The starting design is a nanobody that sits across a loop and a neighboring helix of its target, a PepSY domain-containing protein from Rhodobacterales.

Target sequence: MKTLLAAATTLCLLAQVAHAQDDDAPSPEAVERIMTMLSEMRCEMSPDDIEVEDEGGYDLDDVICEDQGQMDIKLDADFNEVSRRLE

Starting nanobody: EVQLVESGGGLVKPGGSLRLSCAASGFTGSIYALAWFRQAPGKEREFVSAISVLGRTKYADSVKGRFTISRDNAKNSLYLQMNSLRAEDTAVYYCAAGYRSSKTVSDLDIDVWGQGTLVTVSS

Structure prediction before any mutation:
């Protein structure tokens, strides 16, 4: 029926060599890591809204957390939270 | 790998109730949104209800007020309480799992389907 994370999965397989250049889609492994981290924080998002920054790191748009509403979160390349912004 | 197994289908009279269950296996199943779809004979599979990781729910208009979706993340289980059943609810009901999508009308990118459980509503 549908492919999940299709862009991210495809890019992971193709990007063994060039995955960081001009590509805004996260790898499937990064998606799973981020979605797991968010679940442990009682948060959720659509992985379609994860963007890889040009210098590494990740922009998480439209994250919804229990009791906190909607926010944007920035992570560094090691998946550490750098900042967040309530919307 | 996530696997989904439905149970609880059967024959019920109009106005009756039935509770469907879906057991999800695999650790990554706890990060998925979960959903019920159904397929009546001669029709395309249609969305019934979904529940996010945080418990936020969505229902097709045809079942609002009669069906209640719930999940138990500790047991990796999904449920559908179906009340006030009607003949048009007769279908094979499928459990489904996937990530929420910002790009589809259904709001889900389904990765895994169960095998289905038959619900027949008849006098």
């Amino acid at each position: 029926m549908k492919t999940l994370l299709a862009a991210a999965t495809t890019l992971c397989l193709l990007a063994q060599v060039a995955h960081a250049q001009d590509d805004d889609a996260p790898s499937p492994e990064a998606v799973e890591r981020i979605m797991t981290m968010l679940s442990e924080m009682r948060c959720e998002m659509s992985p379609d809204d994860i963007e890889v920054e040009d210098e590494g790191g990740y922009d998480l748009d439209d994250v919804i957390c229990e009791d906190q509403g909607q926010m944007d979160i920035k992570l560094d390349a090691d998946f550490n939270e750098v900042s967040r912004r309530l919307e | 790998e996530v696997q989904l197994v439905e149970s609880g289908g059967g024959l019920v009279k109009p106005g009756g109730s039935l509770r469907l269950s879906c057991a999800a296996s695999g650790f990554t199943g706890s990060i998925y949104a979960l959903a019920w779809f159904r397929q009546a004979p001669g029709k395309e599979r249609e969305f019934v209800s979904a529940i996010s990781v945080l418990g936020r729910t969505k229902y097709a208009d045809s079942v609002k007020g009669r069906f209640t979706i719930s999940r138990d993340n500790a047991k990796n289980s999904l449920y559908l309480q179906m009340n006030s059943l009607r003949a048009e609810d007769t279908a094979v009901y499928y459990c489904a799992a996937g990530y929420r999508s910002s790009k589809t009308v259904s709001d889900l990118d389904i990765d895994v389907w169960g095998q289905g459980t038959l619900v027949t509503v008849s006098s």

Residues are numbered sequentially along each chain, not by an antibody scheme. The binder's CDR1 rests on target M35, its CDR2 gathers around target E44, and its CDR3 reaches from the helix to target residues S46 through D49. All structures and binding changes here are computed predictions, not experimental observations. Each mutant makes one or two swaps in the parent, the best binder design so far.

## S52K and L54I

In CDR2, S52 hydrogen-bonds to target E44, while L54 lies against target R42, C43, E44, I64 and C65 and makes a backbone hydrogen bond with E44. What happens when they become lysine and isoleucine?

The mutant is predicted to bind far more weakly, and it has no reliable placement on the target. Lysine complements glutamate in charge but may be too long here, though either swap could be responsible.

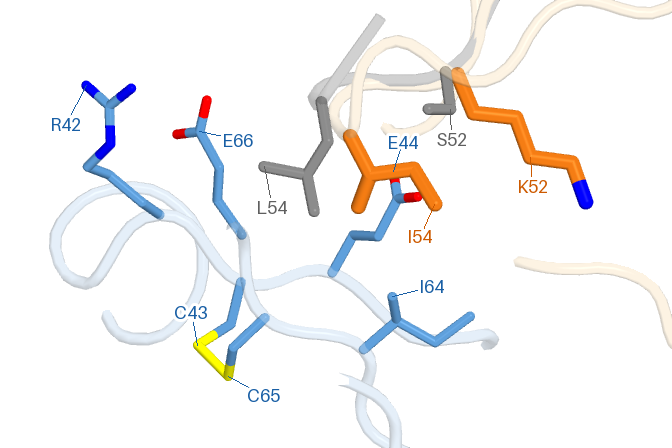
L54I and S52K, overlaid on the parent's pose, with old side chains gray, new ones orange, and target residues, including R42, E44 and I64, blue. Only one of the repeated predictions is pictured each time, with dashes for its possible hydrogen bonds; the text follows the consensus of the predictions, so the two can differ.

## V53T and D109K

Binder V53 makes a backbone hydrogen bond with target E44, and binder D109 sits near the like-charged target D48. Do threonine at 53 and lysine at 109 suit these acidic neighbors?

Predicted binding is far weaker, and the new contacts are uncertain. Relieving a charge repulsion looks attractive, but D109 may help shape CDR3, or position 53 may need a nonpolar side chain.

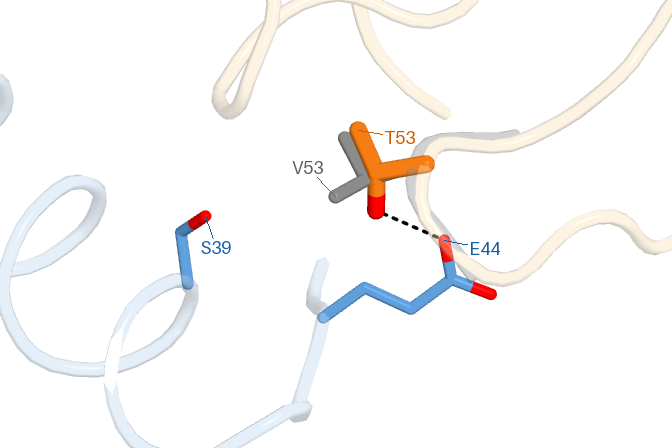
V53T beside target S39 and E44.

## Y99R and D109K

In CDR3, Y99 nestles against target V31, M35 and P47. What if it becomes arginine while binder D109, near target D48, again becomes lysine?

This pair is predicted to bind much more weakly, without a dependable pose. Arginine is probably a poor substitute for an aromatic ring on a hydrophobic patch, although D109K may account for the loss too.

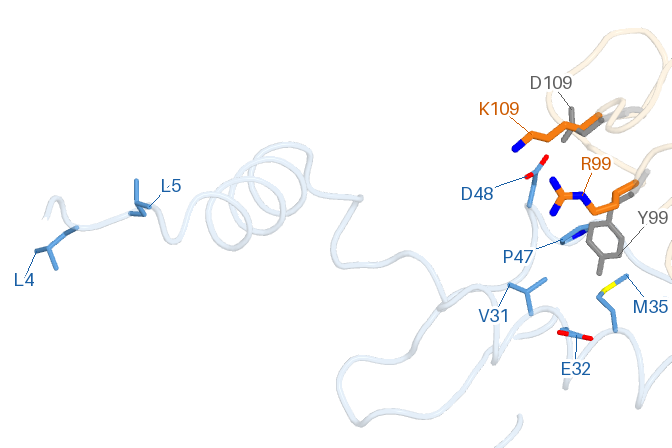
Y99R and D109K with target residues including V31, M35, P47 and D48.

## I31N and D109Y

I31 in CDR1 touches target M35. How does asparagine fare there, paired with an uncharged tyrosine in place of binder D109 near target D48?

Much weaker binding is predicted, and the interface is unresolved. Asparagine plausibly gives up hydrophobic contact with methionine. Still, all three mutants lacking D109 fare badly, and none separates that swap from its partner.

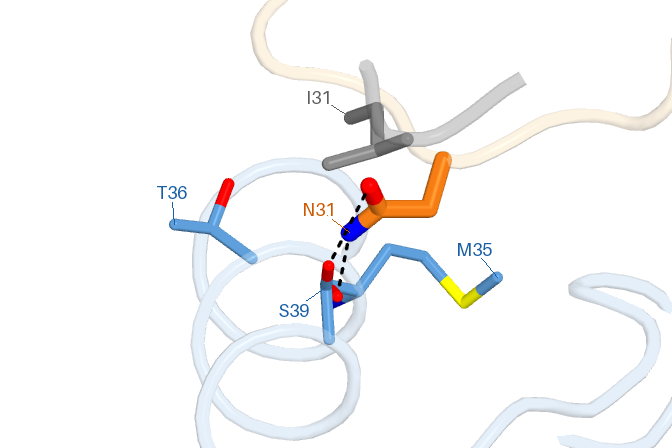
I31N near target M35, T36 and S39.

## R100T and D111T

Binder R100 has a backbone hydrogen bond with target S46, whereas D111, also in CDR3, has no lasting contact. Can both become threonine?

The mutant is predicted to bind more weakly, and its position on the target is unclear. Threonine branches close to the backbone and might distort the loop at 100, but the two effects cannot be separated.

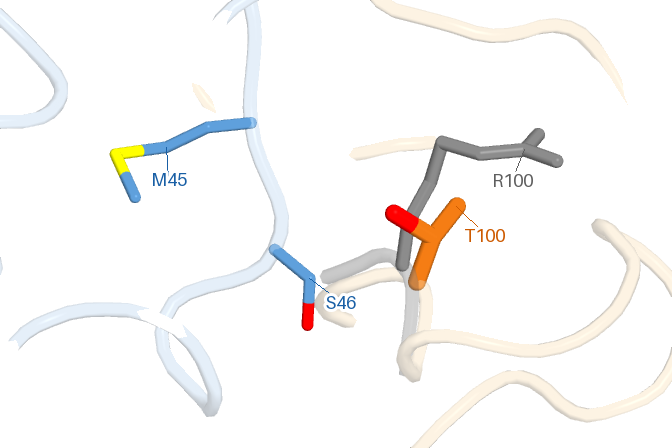
R100T beside target M45 and S46.

## V105A

V105 in CDR3 makes no consistent contact with the target. Does trimming it to alanine matter?

It does: predicted binding is weaker, with no trustworthy pose. Contacts do not explain this, though valine may support the loop from within.

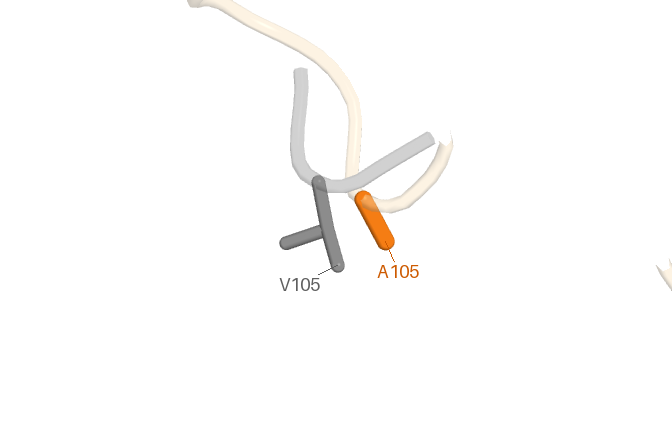
V105A overlaid on the parent's pose, with no target residue close enough to draw.

## G29I

G29 in CDR1 also lacks a regular partner on the target. What does a bulky isoleucine do here?

This mutant is predicted to bind more tightly and becomes the parent. I29 gains no stable target contact, so the benefit may be indirect, perhaps from restricting a loop that glycine leaves flexible.

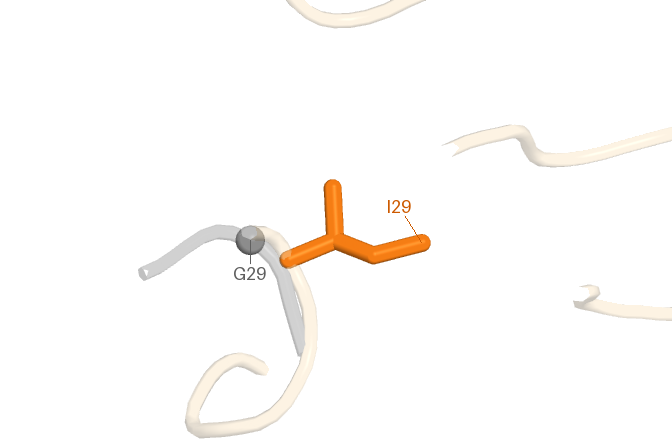
G29I, with no target residue near enough to show.

## R100L and L108I

In this parent, binder R100 leans on target M45 and keeps its backbone bond with target S46, while binder L108 has no settled contact. How do leucine at 100 and isoleucine at 108 compare?

Together they are predicted to bind more tightly, and both are carried forward. L100 keeps the backbone bond and lies along target E44, M45 and S46. I108 stays out of regular contact, and binder S102 loses its backbone bonds with target S46 and D48. Leucine may fit this loop better, but neither swap can be credited alone.

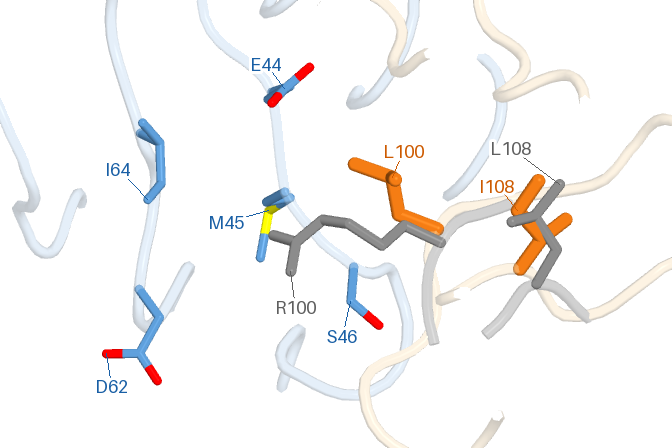
R100L and L108I with target E44, M45, S46, D62 and I64.

## L100H

Binder L100 now touches target E44, M45 and S46. Can histidine take its place?

The mutant is predicted to bind more weakly. H100 retains the backbone bond and packing with S46 but loses the contacts with E44 and M45. A flat, polar ring may suit this spot less well than leucine does.

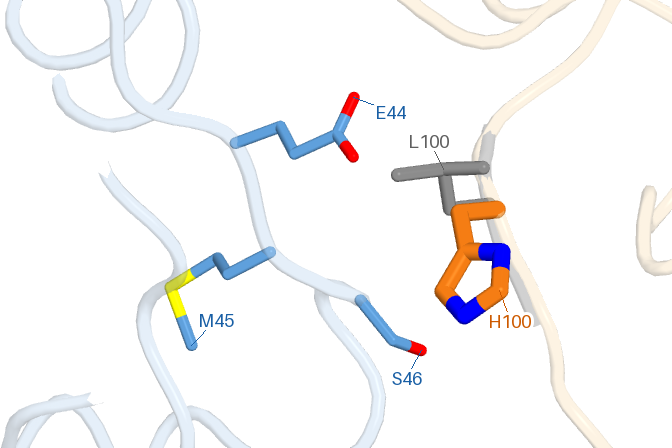
L100H beside target E44, M45 and S46.

## S52N

Binder S52 still hydrogen-bonds to target E44. Will asparagine, another hydrogen-bond donor, serve in that role?

Binding is predicted to be far weaker, and no convincing pose emerges. Because this swap stands alone, it shows that position 52 is sensitive, probably because a small hydroxyl fits where longer side chains do not.

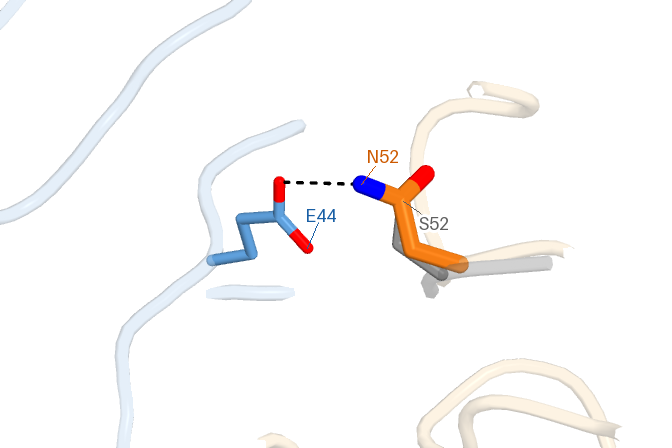
S52N next to target E44.

## D111H

Binder D111 has no persistent target contact. What follows from exchanging its negative charge for histidine?

Predicted binding is about the same, so the parent stays. H111 does not engage the target consistently either, which suggests some tolerance at this position.

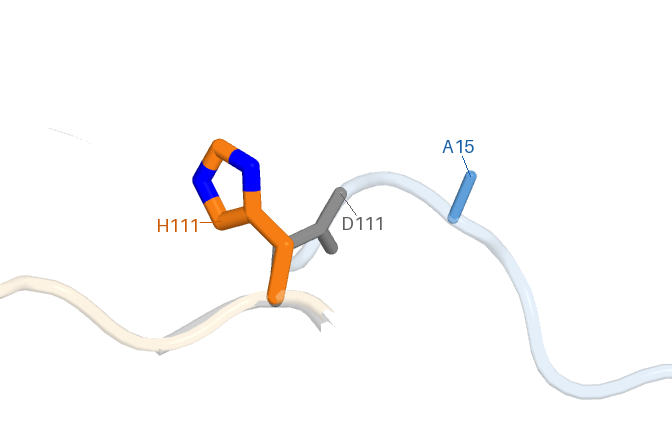
D111H near target A15, with the parent overlaid on the mutant's pose.

## L100N and S101D

Binder L100 lies along target E44 through S46, and its neighbor S101 hydrogen-bonds to target D48. What comes of asparagine and aspartate in their places?

The pair is predicted to bind far more weakly, leaving its contacts in doubt. Aspartate may repel D48, and asparagine may lack leucine's nonpolar fit.

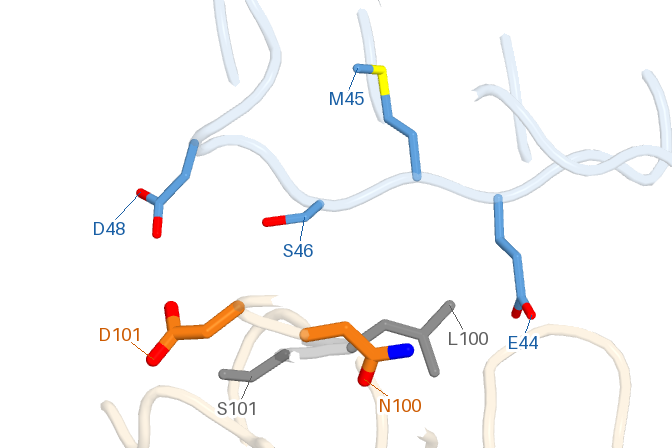
L100N and S101D with target E44, M45, S46 and D48.

## K103H

K103 in CDR3 only grazes target D48. Does histidine change the picture?

The mutant is predicted to bind about as tightly as the parent and is not kept. H103 rests against target D62 and hydrogen-bonds to it, while binder L100 loses contact with target E44 and M45. A new hydrogen bond need not bring a net gain.

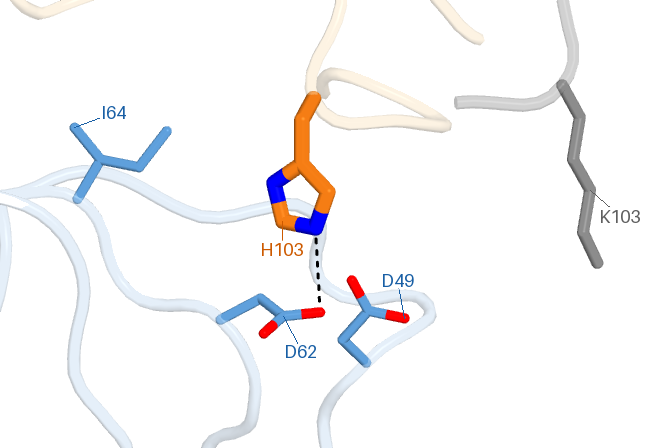
K103H with target D49, D62 and I64, the parent overlaid on the mutant's pose.

## K58D

K58 in CDR2 has no sustained contact with the target. What does reversing its charge do against this acidic protein?

Tighter binding is predicted, and the mutant becomes the parent. D58 itself finds no regular partner, but binder K103 now touches target I64 and hydrogen-bonds to target Q70, hinting at a shift in how the nanobody sits. Binder L100 loses its packing with target E44 and M45, so those contacts appear dispensable.

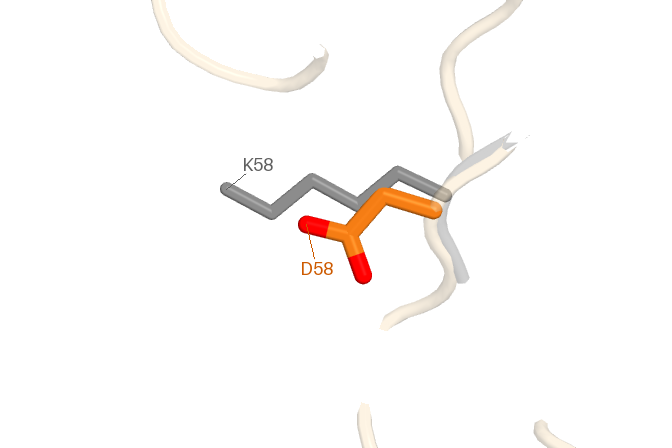
K58D, with no target residue within drawing range.

## L100F and S102T

Binder L100 now packs and bonds with target S46, which binder S102 merely brushes. How do the larger phenylalanine and threonine fare?

They are predicted to bind much more weakly, with no well-defined arrangement on the target. Added bulk at either position may crowd the target loop.

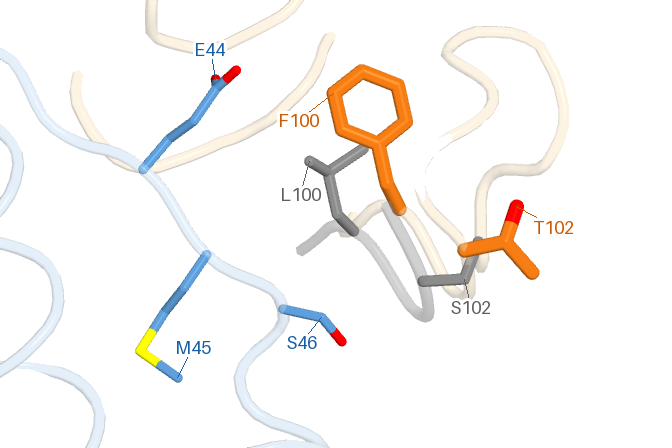
L100F and S102T beside target E44, M45 and S46.

## S52R and S102M

Binder S52 hydrogen-bonds to target E44, and binder S102 lightly touches target S46. What if they become arginine and methionine?

Predicted binding is far weaker, and the new contacts cannot be assigned. Arginine joins lysine and asparagine in suggesting that position 52 has little room, though S102M may contribute.

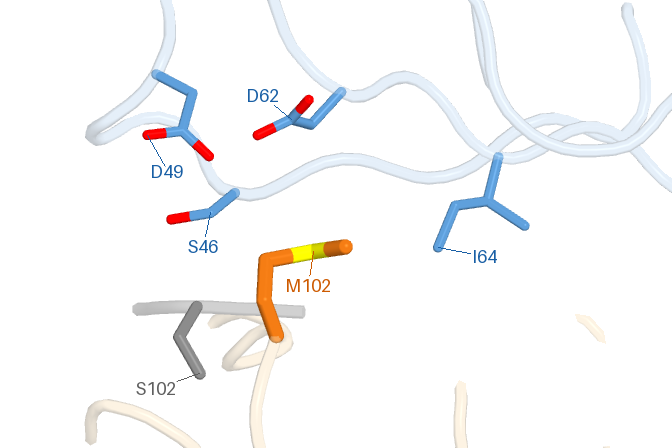
S102M with target S46, D49, D62 and I64.

## I31Y and K103R

Binder I31 rests on target M35 and T36, while binder K103 lies against target D62 and I64 and hydrogen-bonds to target Q70. Can tyrosine and arginine fill these roles?

The mutant is predicted to bind far more weakly, and its pose is uncertain. Either the larger ring or arginine's broader tip may fit poorly, even though the charge is preserved.

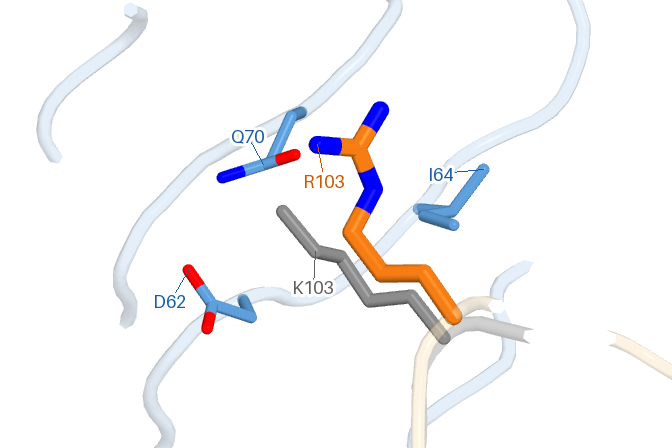
K103R overlaid on the parent's pose, with target D62, I64 and Q70.

## What this target favors

The best design carries G29I, K58D, R100L and L108I. It is predicted to bind far more tightly than the starting nanobody, with a confidently modelled interface.

Final sequence: EVQLVESGGGLVKPGGSLRLSCAASGFTISIYALAWFRQAPGKEREFVSAISVLGRTDYADSVKGRFTISRDNAKNSLYLQMNSLRAEDTAVYYCAAGYLSSKTVSDIDIDVWGQGTLVTVSS

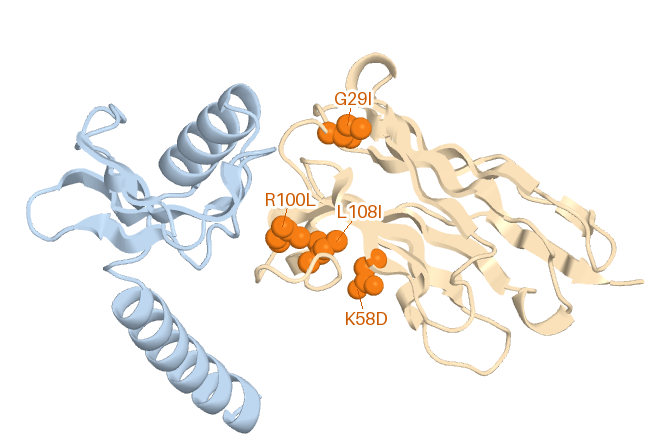
The whole final complex, with the target pale blue, the binder pale orange, and side chains that differ from the start as orange spheres.

The predictions favor a CDR2 built around target E44, with a small hydroxyl at binder S52, backbone hydrogen bonds from V53 and L54, and a salt bridge from R56. Nonpolar packing flanks it: binder L54 lies against target R42 to E44 and I64 to E66, binder I31 against target M35 and T36, and the aromatic binder Y99 against target V31, M35 and P47. In CDR3, the favored design has leucine at 100, bonded through the backbone to target S46, and lysine at 103 reaching target D62, I64 and Q70. Outside direct contact, the predictions prefer binder I29, D58 and V105.

They disfavor larger side chains at binder position 52 and histidine at 100. With less certainty, since these swaps come in pairs, they also argue against replacing binder I31, Y99 or D109, enlarging S102, or placing an acid at 101 beside target D48.